Designing a minibinder against heptaprenyl diphosphate synthase component I

The binder covers a largely helical, tyrosine-rich surface of heptaprenyl diphosphate synthase component I, with an isoleucine patch and arginines at one end. All structures and outcomes here come from computation, and nothing has been measured.

Target sequence: MIFVCDIYGGYAGIREKLMVKLRHPYFINYIEEPFIDEEKIALLYGALKGANLHIEQIEHYVVTIMLVQIALDTHERVSNKAGEEANESHKRRQLTVLAGDYYSGLYYYLLSMNRDIVLIRALAEGIKEINEHKIMLYQKAHKTVDDIMESVVMIESALLQKTCNHFQLAHWKPFITYVLGKNRLQKECELHVNKQHSPVFQAVQGIVNDKADTETVMNGWMMKLEKKENQFLENHTDISEINSVLRDTSKT

Starting 66-residue binder: MKTDDEEYREIQLAAVVRLYEQVRDDFPEKSPEKQEKVLALFDEMAANFEPEIAELARRYRRELEQ

In silico complex, binder last:
């Protein structure tokens, strides 16, 4: 009762503050058409509730970390649209944007809003790792499907994982990786069906050399991650309860 | 070994310097609306960063206008 009310009110307030920041005119210039992954917000908030932080600290961390995450996610979507034009000039521009050269100053600015220097250092390392894995993915540099899936997990979850390590919340990391990995693979399959640029799907296809085998591999991984997610929740009642409250709230 | 304050200053400095380097070459080609938003970002950094770094942000803002 008190637990549920505390989680709901805190989450709603934090989400509102984040939306106000995203509507600021100069963020619109650098975070064009923000892509907001509500599940990343909910996972980050849910984990931080376990850190014995005051609500104002949780708000500060969620807002500052999610601004970086939203910039990275939006940056990738813009790069994907450019790559769909399929010429060498646009492909080279896409790789430059993915490498972060175009937005590196913005990431430093967004990191500076977080006053925890130890966390800033970890997040900066996370940004580098995310961008390196994106480059590998888009250049089809992986040798195995397993390496592709490791890159997917890193791309989607590195900032949240760094945050969990910082606050001694490492027990949240497996759940976060299962959820976000599965969500990315589902999105990739949808992009492929809609004939849109699907870099993960295409990377797997480059290894298996058959479209039908590619769909089977993607589905197998999504089922594996879903099974791990469900088994994890069965064995971690505290995380399951928080996740259930936040999942219902984020849908409203 | 750097202090936390020194590292934080370095992050602020990196934000100002790298943003200027990223926009300098193509700033004249940007639309007036995008130019205004770039200048507003330097104004935001100048308002919130430590004095030495704020002054650099103001200097770079002026250089972009020329």
């Amino acid at each position: 009762m008190i637990f549920v009310c505390d989680i709901y009110g805190g989450y709603a307030g934090i989400r509102e503050k984040l939306m106000v920041k995203l509507r600021h005119p100069y963020f619109i210039n650098y975070i064009e058409e923000p892509f907001i992954d509500e599940e990343k917000i909910a996972l980050l908030y849910g984990a931080l509730k376990g850190a014995n932080l005051h609500i104002e600290q949780i708000e500060h961390y969620v807002v500052t970390i999610m601004l970086v995450q939203i910039a990275l996610d939006t940056h990738e979507r813009v790069s994907n649209k450019a790559g769909e034009e399929a010429n060498e000039s646009h492909k080279r521009r896409q790789l430059t944007v993915l490498a972060g050269d175009y937005y590196s100053g913005l990431y430093y600015y967004l990191l500076s809003m977080n006053r925890d220097i130890v966390l800033i250092r970890a997040l900066a390392e996370g940004i580098k790792e995310i961008n390196e894995h994106k480059i590998m993915l888009y250049q089809k540099a992986h040798k195995t499907v397993d390496d592709i899936m490791e890159s997917v997990v890193m791309i989607e979850s590195a900032l949240l994982q760094k945050t969990c390590n910082h606050f001694q919340l490492a027990h949240w990391k497996p759940f976060i990786t299962y959820v976000l990995g599965k969500n990315r693979l589902q999105k990739e399959c949808e992009l492929h069906v809609n004939k849109q640029h699907s870099p993960v799907f295409q990377a797997v296809q480059g290894i298996v050399n058959d479209k039908a085998d590619t769909e089977t591999v993607m589905n197998g991984w999504m089922m594996k991650l879903e099974k791990k997610e469900n088994q994890f929740l069965e064995n971690h009642t505290d995380i399951s309860e928080i996740n259930s409250v936040l999942r219902d709230t984020s849908k409203t | 070994m750097k202090t936390d304050d020194e590292e934080y200053r370095e992050i602020q400095l990196a934000a100002v310097v790298r943003l200027y380097e990223q926009v300098r070459d193509d700033f004249p080609e940007k639309s007036p609306e995008k130019q205004e938003k770039v200048l507003a970002l330097f104004d935001e950094m100048a308002a919130n960063f430590e004095p030495e770094i704020a002054e650099l942000a103001r200097r770079y803002r002026r250089e972009l206008e020329q």

The binder's first helix runs from target Ile117 and Arg121, past Tyr108, to Tyr102, while its second meets Tyr26, Tyr30 and Tyr109. Each variant is compared with the parent, meaning the best design so far, and mutations always refer to the binder.

Lys34Met changes a second-helix lysine that grazes target Asn29. Following this mutation, predicted binding is essentially unaltered, and the parent stays. The methionine reaches target Tyr102, but the binder shifts and Gln22 loses its hydrogen bond to target Gly105, so gains and losses may cancel.

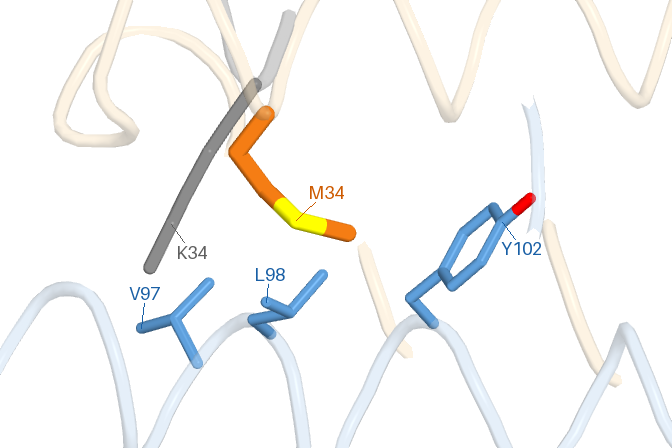
Lys34Met near target Val97, Leu98 and Tyr102, with the old binder laid onto the new pose (old side chain gray, new orange, target blue). In every panel, a dashed line is a polar contact in that particular model; the description keeps to bonds found in a majority of the models.

Ile11Val and Ala14Pro alter two residues resting on target Tyr108, with Ile11 also reaching Ser112 and Ile120. Against the parent, the pair is predicted to make a poorer binder, with no reliable placement on the target. Valine offers less nonpolar surface and proline disrupts helices, so either could be responsible.

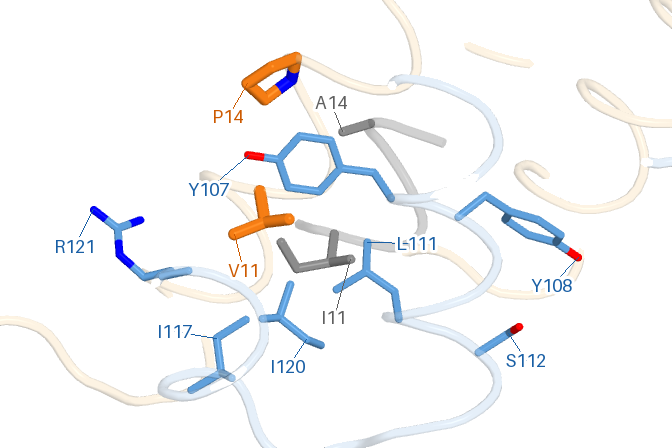
Ile11Val and Ala14Pro near target Tyr108, Ser112 and Ile120.

Ala15His replaces a methyl group tucked against target Tyr108 and Tyr109. With it, the binder likely ranks below the parent. Its position becomes uncertain, probably because there is too little room for a ring beside those tyrosines.

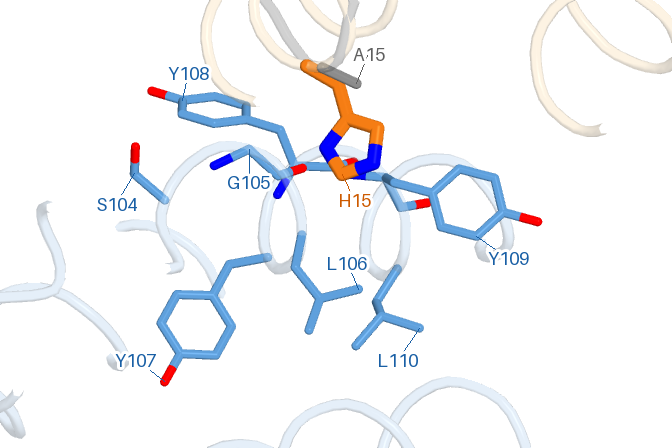
Ala15His, laid onto the parent's pose, by target Tyr108 and Tyr109.

Next come Tyr8Asp and Glu44Lys. Tyr8 hydrogen-bonds to the backbone of target Ser112 and touches Ile120, while Glu44 brushes target Tyr109. The variant's predicted affinity decreases, and no dependable complex emerges. A short aspartate may fail to replace the ring's contacts, though the charge reversal at 44 could also contribute.

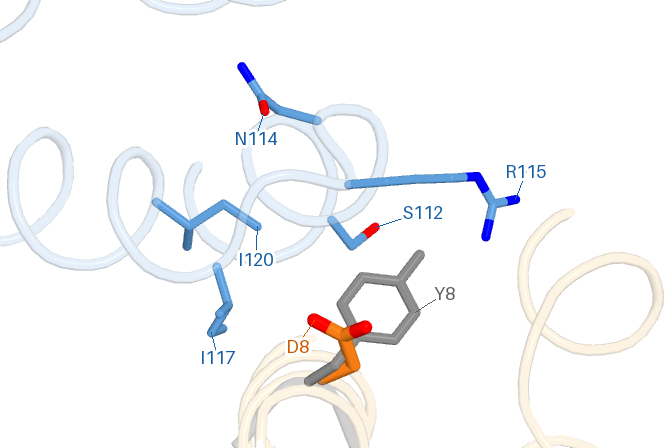
Tyr8Asp, laid onto the parent's pose, near target Ser112, Arg115 and Ile120.

Gln22Arg and Lys34Ser replace the glutamine that hydrogen-bonds to the backbone of target Asp101, Tyr102 and Gly105, and the lysine near Asn29. Modelled affinity falls, and the binding arrangement is unclear. Arginine may be too bulky so close to the target helix, but the mutations cannot be separated.

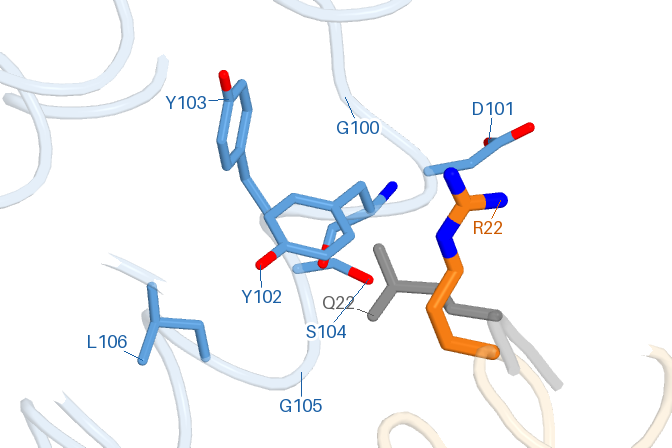
Gln22Arg beside target Asp101, Tyr102 and Gly105.

Ala14Lys lengthens a side chain touching target Tyr108. All told, this variant is predicted to bind more strongly, and it becomes the parent. The lysine keeps the same partner, so the contacts do not explain much, although its methylene groups may cover the ring better than a methyl does.

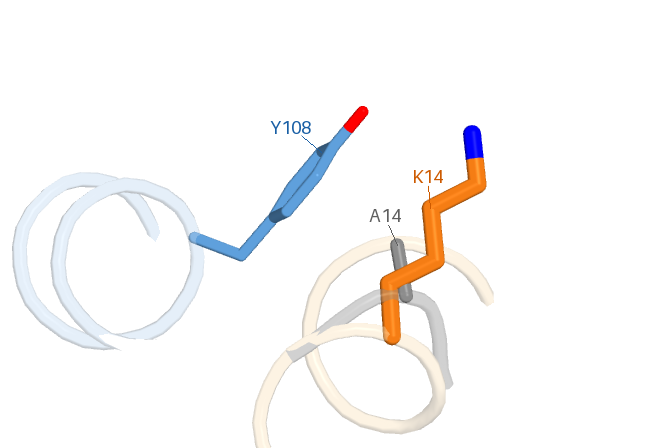
Ala14Lys beside target Tyr108.

Asp4Gly and Lys37Glu come together. In this parent, Asp4 touches target Ile117 and forms a salt bridge with Arg121, while Lys37 meets target Pro25. Following the mutations, predicted binding is greatly reduced, and the binder cannot be placed reliably. Glycine removes Asp4's side chain and may loosen the helix, but the reversed charge at 37 is also a suspect.

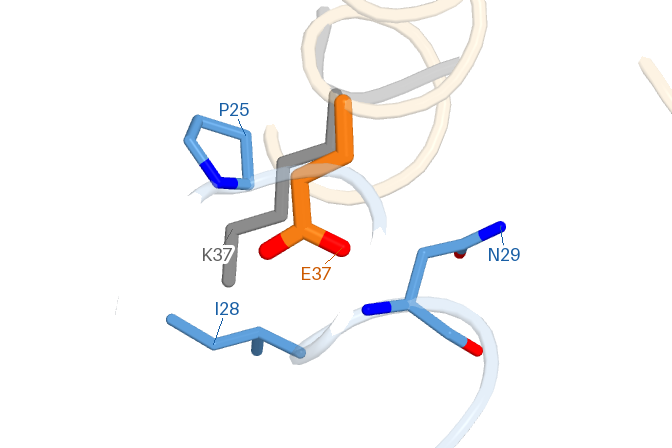
Lys37Glu, laid onto the parent's pose, near target Pro25, Ile28 and Asn29.

Glu21Asn and Gln22Gly change a glutamate with no consistent target contact and the glutamine bonded to the backbone of target Tyr102. The pair is predicted to make a far better binder and is carried forward. Both new residues only skim the target around Asp101, but binder Leu19 and Val23 now meet Tyr102. Removing the glutamine may let the helix settle closer, and removing the glutamate may ease repulsion from Asp101. Neither can be credited alone.

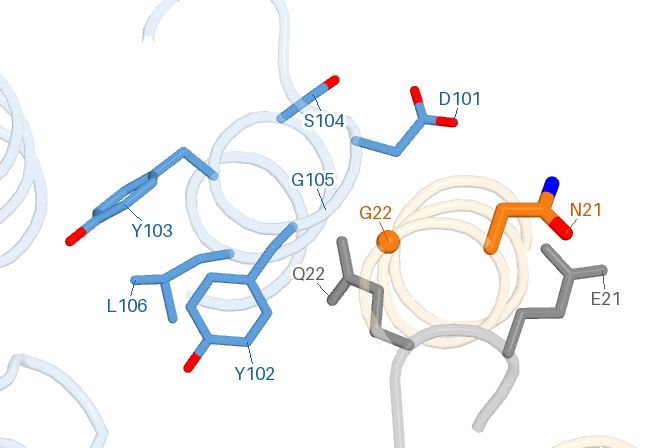
Glu21Asn and Gln22Gly near target Asp101, Tyr102 and Gly105.

Leu19Phe and Glu44Leu replace a leucine lying against target Tyr102, Gly105 and Leu106, and a glutamate now against target Tyr26 and Tyr30. With both, the binder likely ranks far below the parent. Phe19 additionally reaches Tyr109 and Leu44 keeps only Tyr26, while binder Arg18 loses Tyr108 and Leu41 loses Tyr109. The larger ring may displace its neighbors.

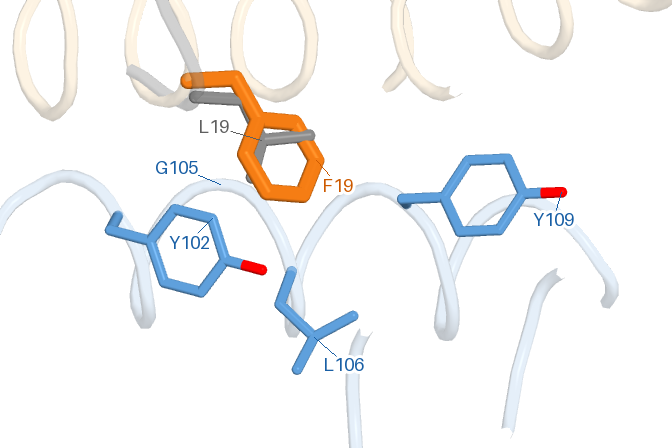
Leu19Phe among target Tyr102, Gly105, Leu106 and Tyr109.

Glu7Leu removes an acid that touches target Ile117 and pairs with Arg121. The variant's predicted affinity is roughly maintained, and the parent stays. Leucine rests against Arg121 without a salt bridge, and the backbone of binder Lys2 gains a hydrogen bond to that arginine, which may compensate.

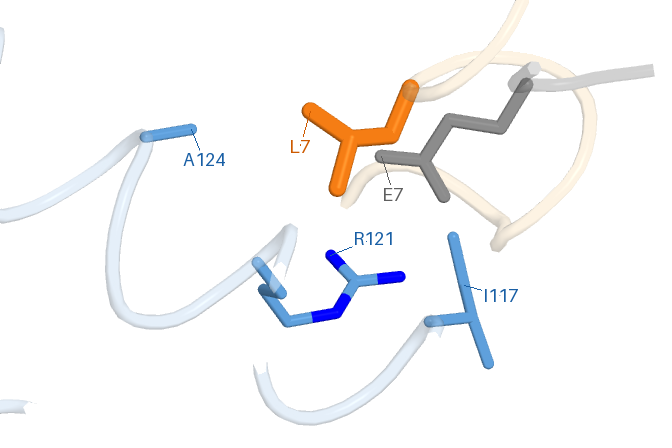
Glu7Leu near target Ile117, Arg121 and Ala124.

Leu19Phe is now paired with Lys34Ser, changing the leucine over target Tyr102, Gly105 and Leu106 and a lysine just within reach of target Glu32. Modelled affinity falls sharply. Phe19 retains only Tyr102, Ser34 grazes Asn29, and binder Arg18 again loses Tyr108. Phenylalanine is common to both setbacks, which suggests a poor fit, although it is never tested alone.

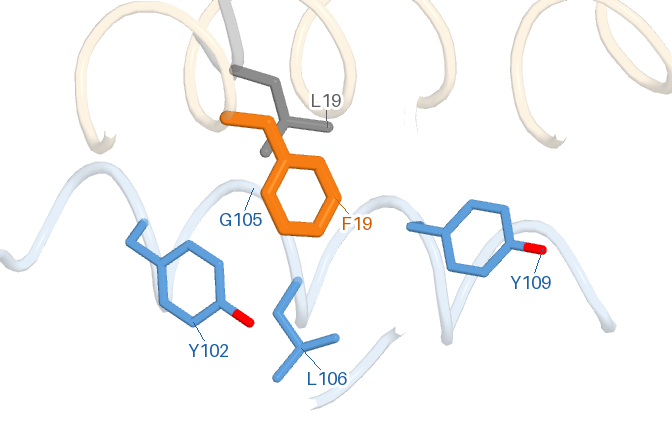
Leu19Phe by target Tyr102, Gly105 and Leu106.

Ile11Phe enlarges the side chain sitting against target Tyr108 and Ile120. All told, the variant is predicted to bind much more weakly. The ring keeps those partners and adds Leu111, Ile117 and Ala124, so lost contacts are not the explanation. It probably overfills a site that isoleucine already suits.

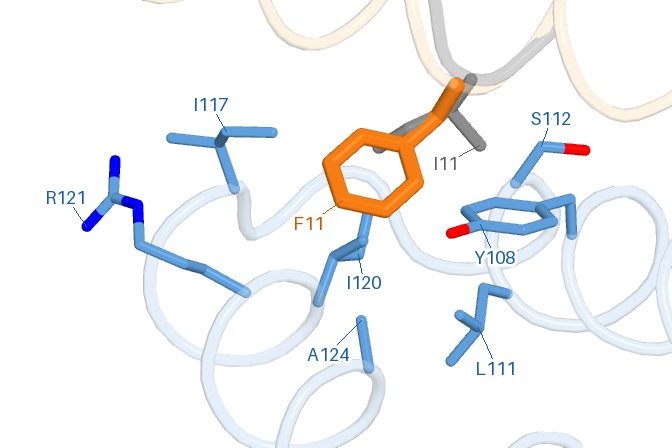
Ile11Phe among target Tyr108, Leu111, Ile117, Ile120 and Ala124.

Asp4Asn neutralizes a residue that in this parent touches only target Ile117. Following the mutation, predicted binding is about the same, and the parent is kept. The similarly shaped asparagine makes the same contact, so the charge seems dispensable in this design.

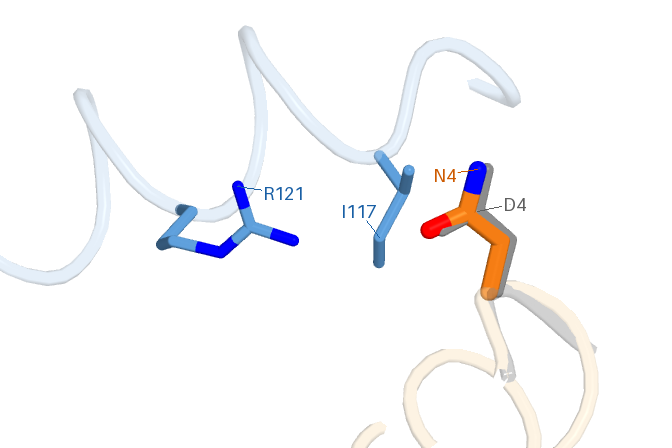
Asp4Asn near target Ile117 and Arg121.

Tyr8His and Glu44Ala act on different helices. Tyr8 bonds to the backbone of target Ser112 and touches Arg115 and Ile120, while Glu44 lies against target Tyr26 and Tyr30. The pair is predicted to make a better binder, and it becomes the parent. His8 keeps the Ser112 bond and adds hydrogen bonds to the Asn114 backbone and to Arg115. Ala44 meets Tyr30 and Tyr109, and binder Val38, Leu41 and Asn48 gain contacts with Tyr102, Leu106 and Tyr109, respectively. Histidine may suit the polar loop while alanine lets the second helix approach, but their contributions are not isolated.

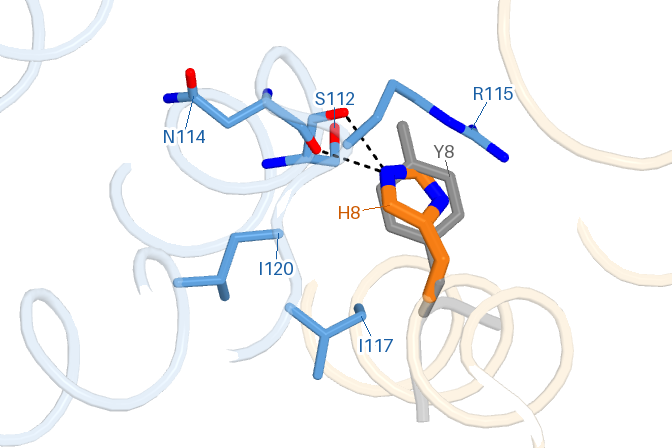
Tyr8His beside target Ser112, Asn114 and Arg115.

Glu7Met replaces the glutamate that still touches target Ile117 and pairs with Arg121. With it, the binder likely ranks below the parent. Methionine keeps only Ile117, and binder Val38 loses Tyr102. Since leucine was tolerated in an earlier parent, the missing salt bridge is probably not the whole reason. Losing all contact with Arg121 may matter more.

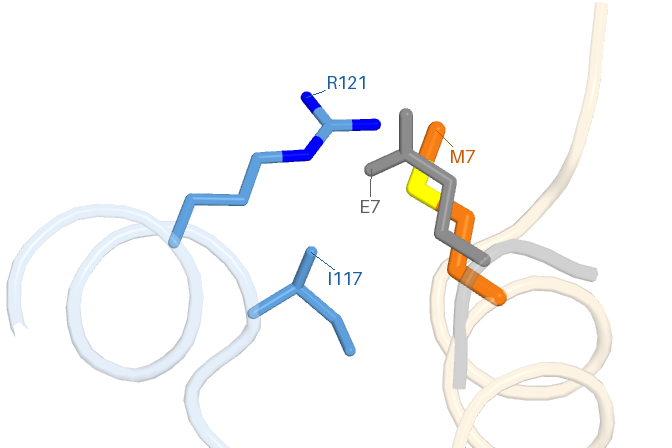
Glu7Met near target Ile117 and Arg121.

Leu19Pro and Ala44Asp change the leucine against target Tyr102 and the alanine against target Tyr30 and Tyr109. The variant's predicted affinity decreases greatly, so it is set aside. Pro19 touches Tyr102 and Gly105, and Asp44 hydrogen-bonds to His24 and Tyr109, but binder Asn48 loses its bonds to Tyr26 and Tyr109, and Leu41 loses Leu106. Proline may distort the first helix, and aspartate may disturb the tyrosine cluster.

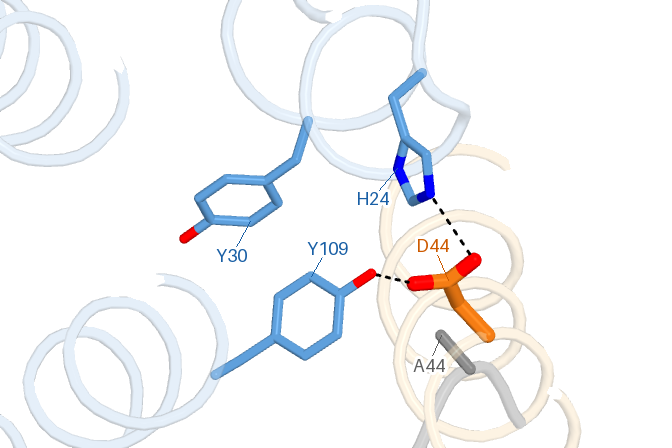
Ala44Asp near target His24, Tyr30 and Tyr109.

The best design overall carries Tyr8His, Ala14Lys, Glu21Asn, Gln22Gly and Glu44Ala. It is predicted to bind far better than the start, with a confidently modelled interface.

Final sequence: MKTDDEEHREIQLKAVVRLYNGVRDDFPEKSPEKQEKVLALFDAMAANFEPEIAELARRYRRELEQ

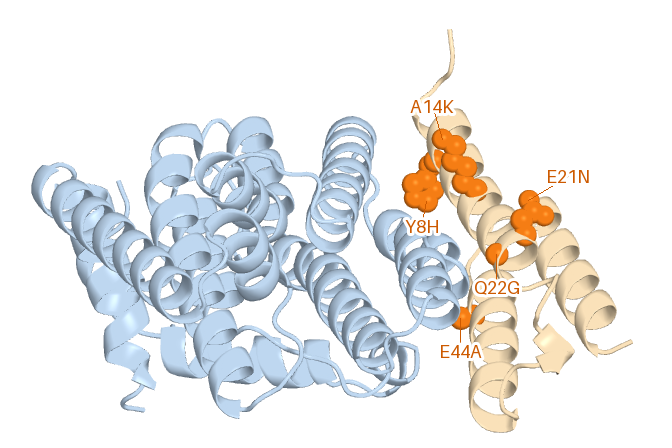
The final complex, with the target pale blue, the binder pale orange and the mutated side chains as orange spheres.

For this target, the predictions favor closely fitted side chains over bulk. On the binder's first helix, that means isoleucine at 11 against target Tyr108 and Ile120, alanine at 15 against Tyr108 and Tyr109, Lys14 and Arg18 along Tyr108, and Leu19 and Val23 on Tyr102. Glycine at 22 with asparagine at 21 is favored near target Asp101. At the other end, histidine at 8 offers hydrogen bonds to Ser112 and the adjoining loop, and glutamate at 7 pairs with Arg121, while position 4 accepts aspartate or asparagine.

On and just beyond the second helix, the predictions favor nonpolar Val38, Leu41, Met45 and Phe49 over the target's tyrosines, with a small Ala44 and a hydrogen-bonding Asn48, though of these only position 44 is varied. Avoid rings at 11 and 15, and methionine at 7. On evidence from paired mutations, also avoid phenylalanine at 19, arginine at 22, aspartate at 8 or 44, and proline within the first helix.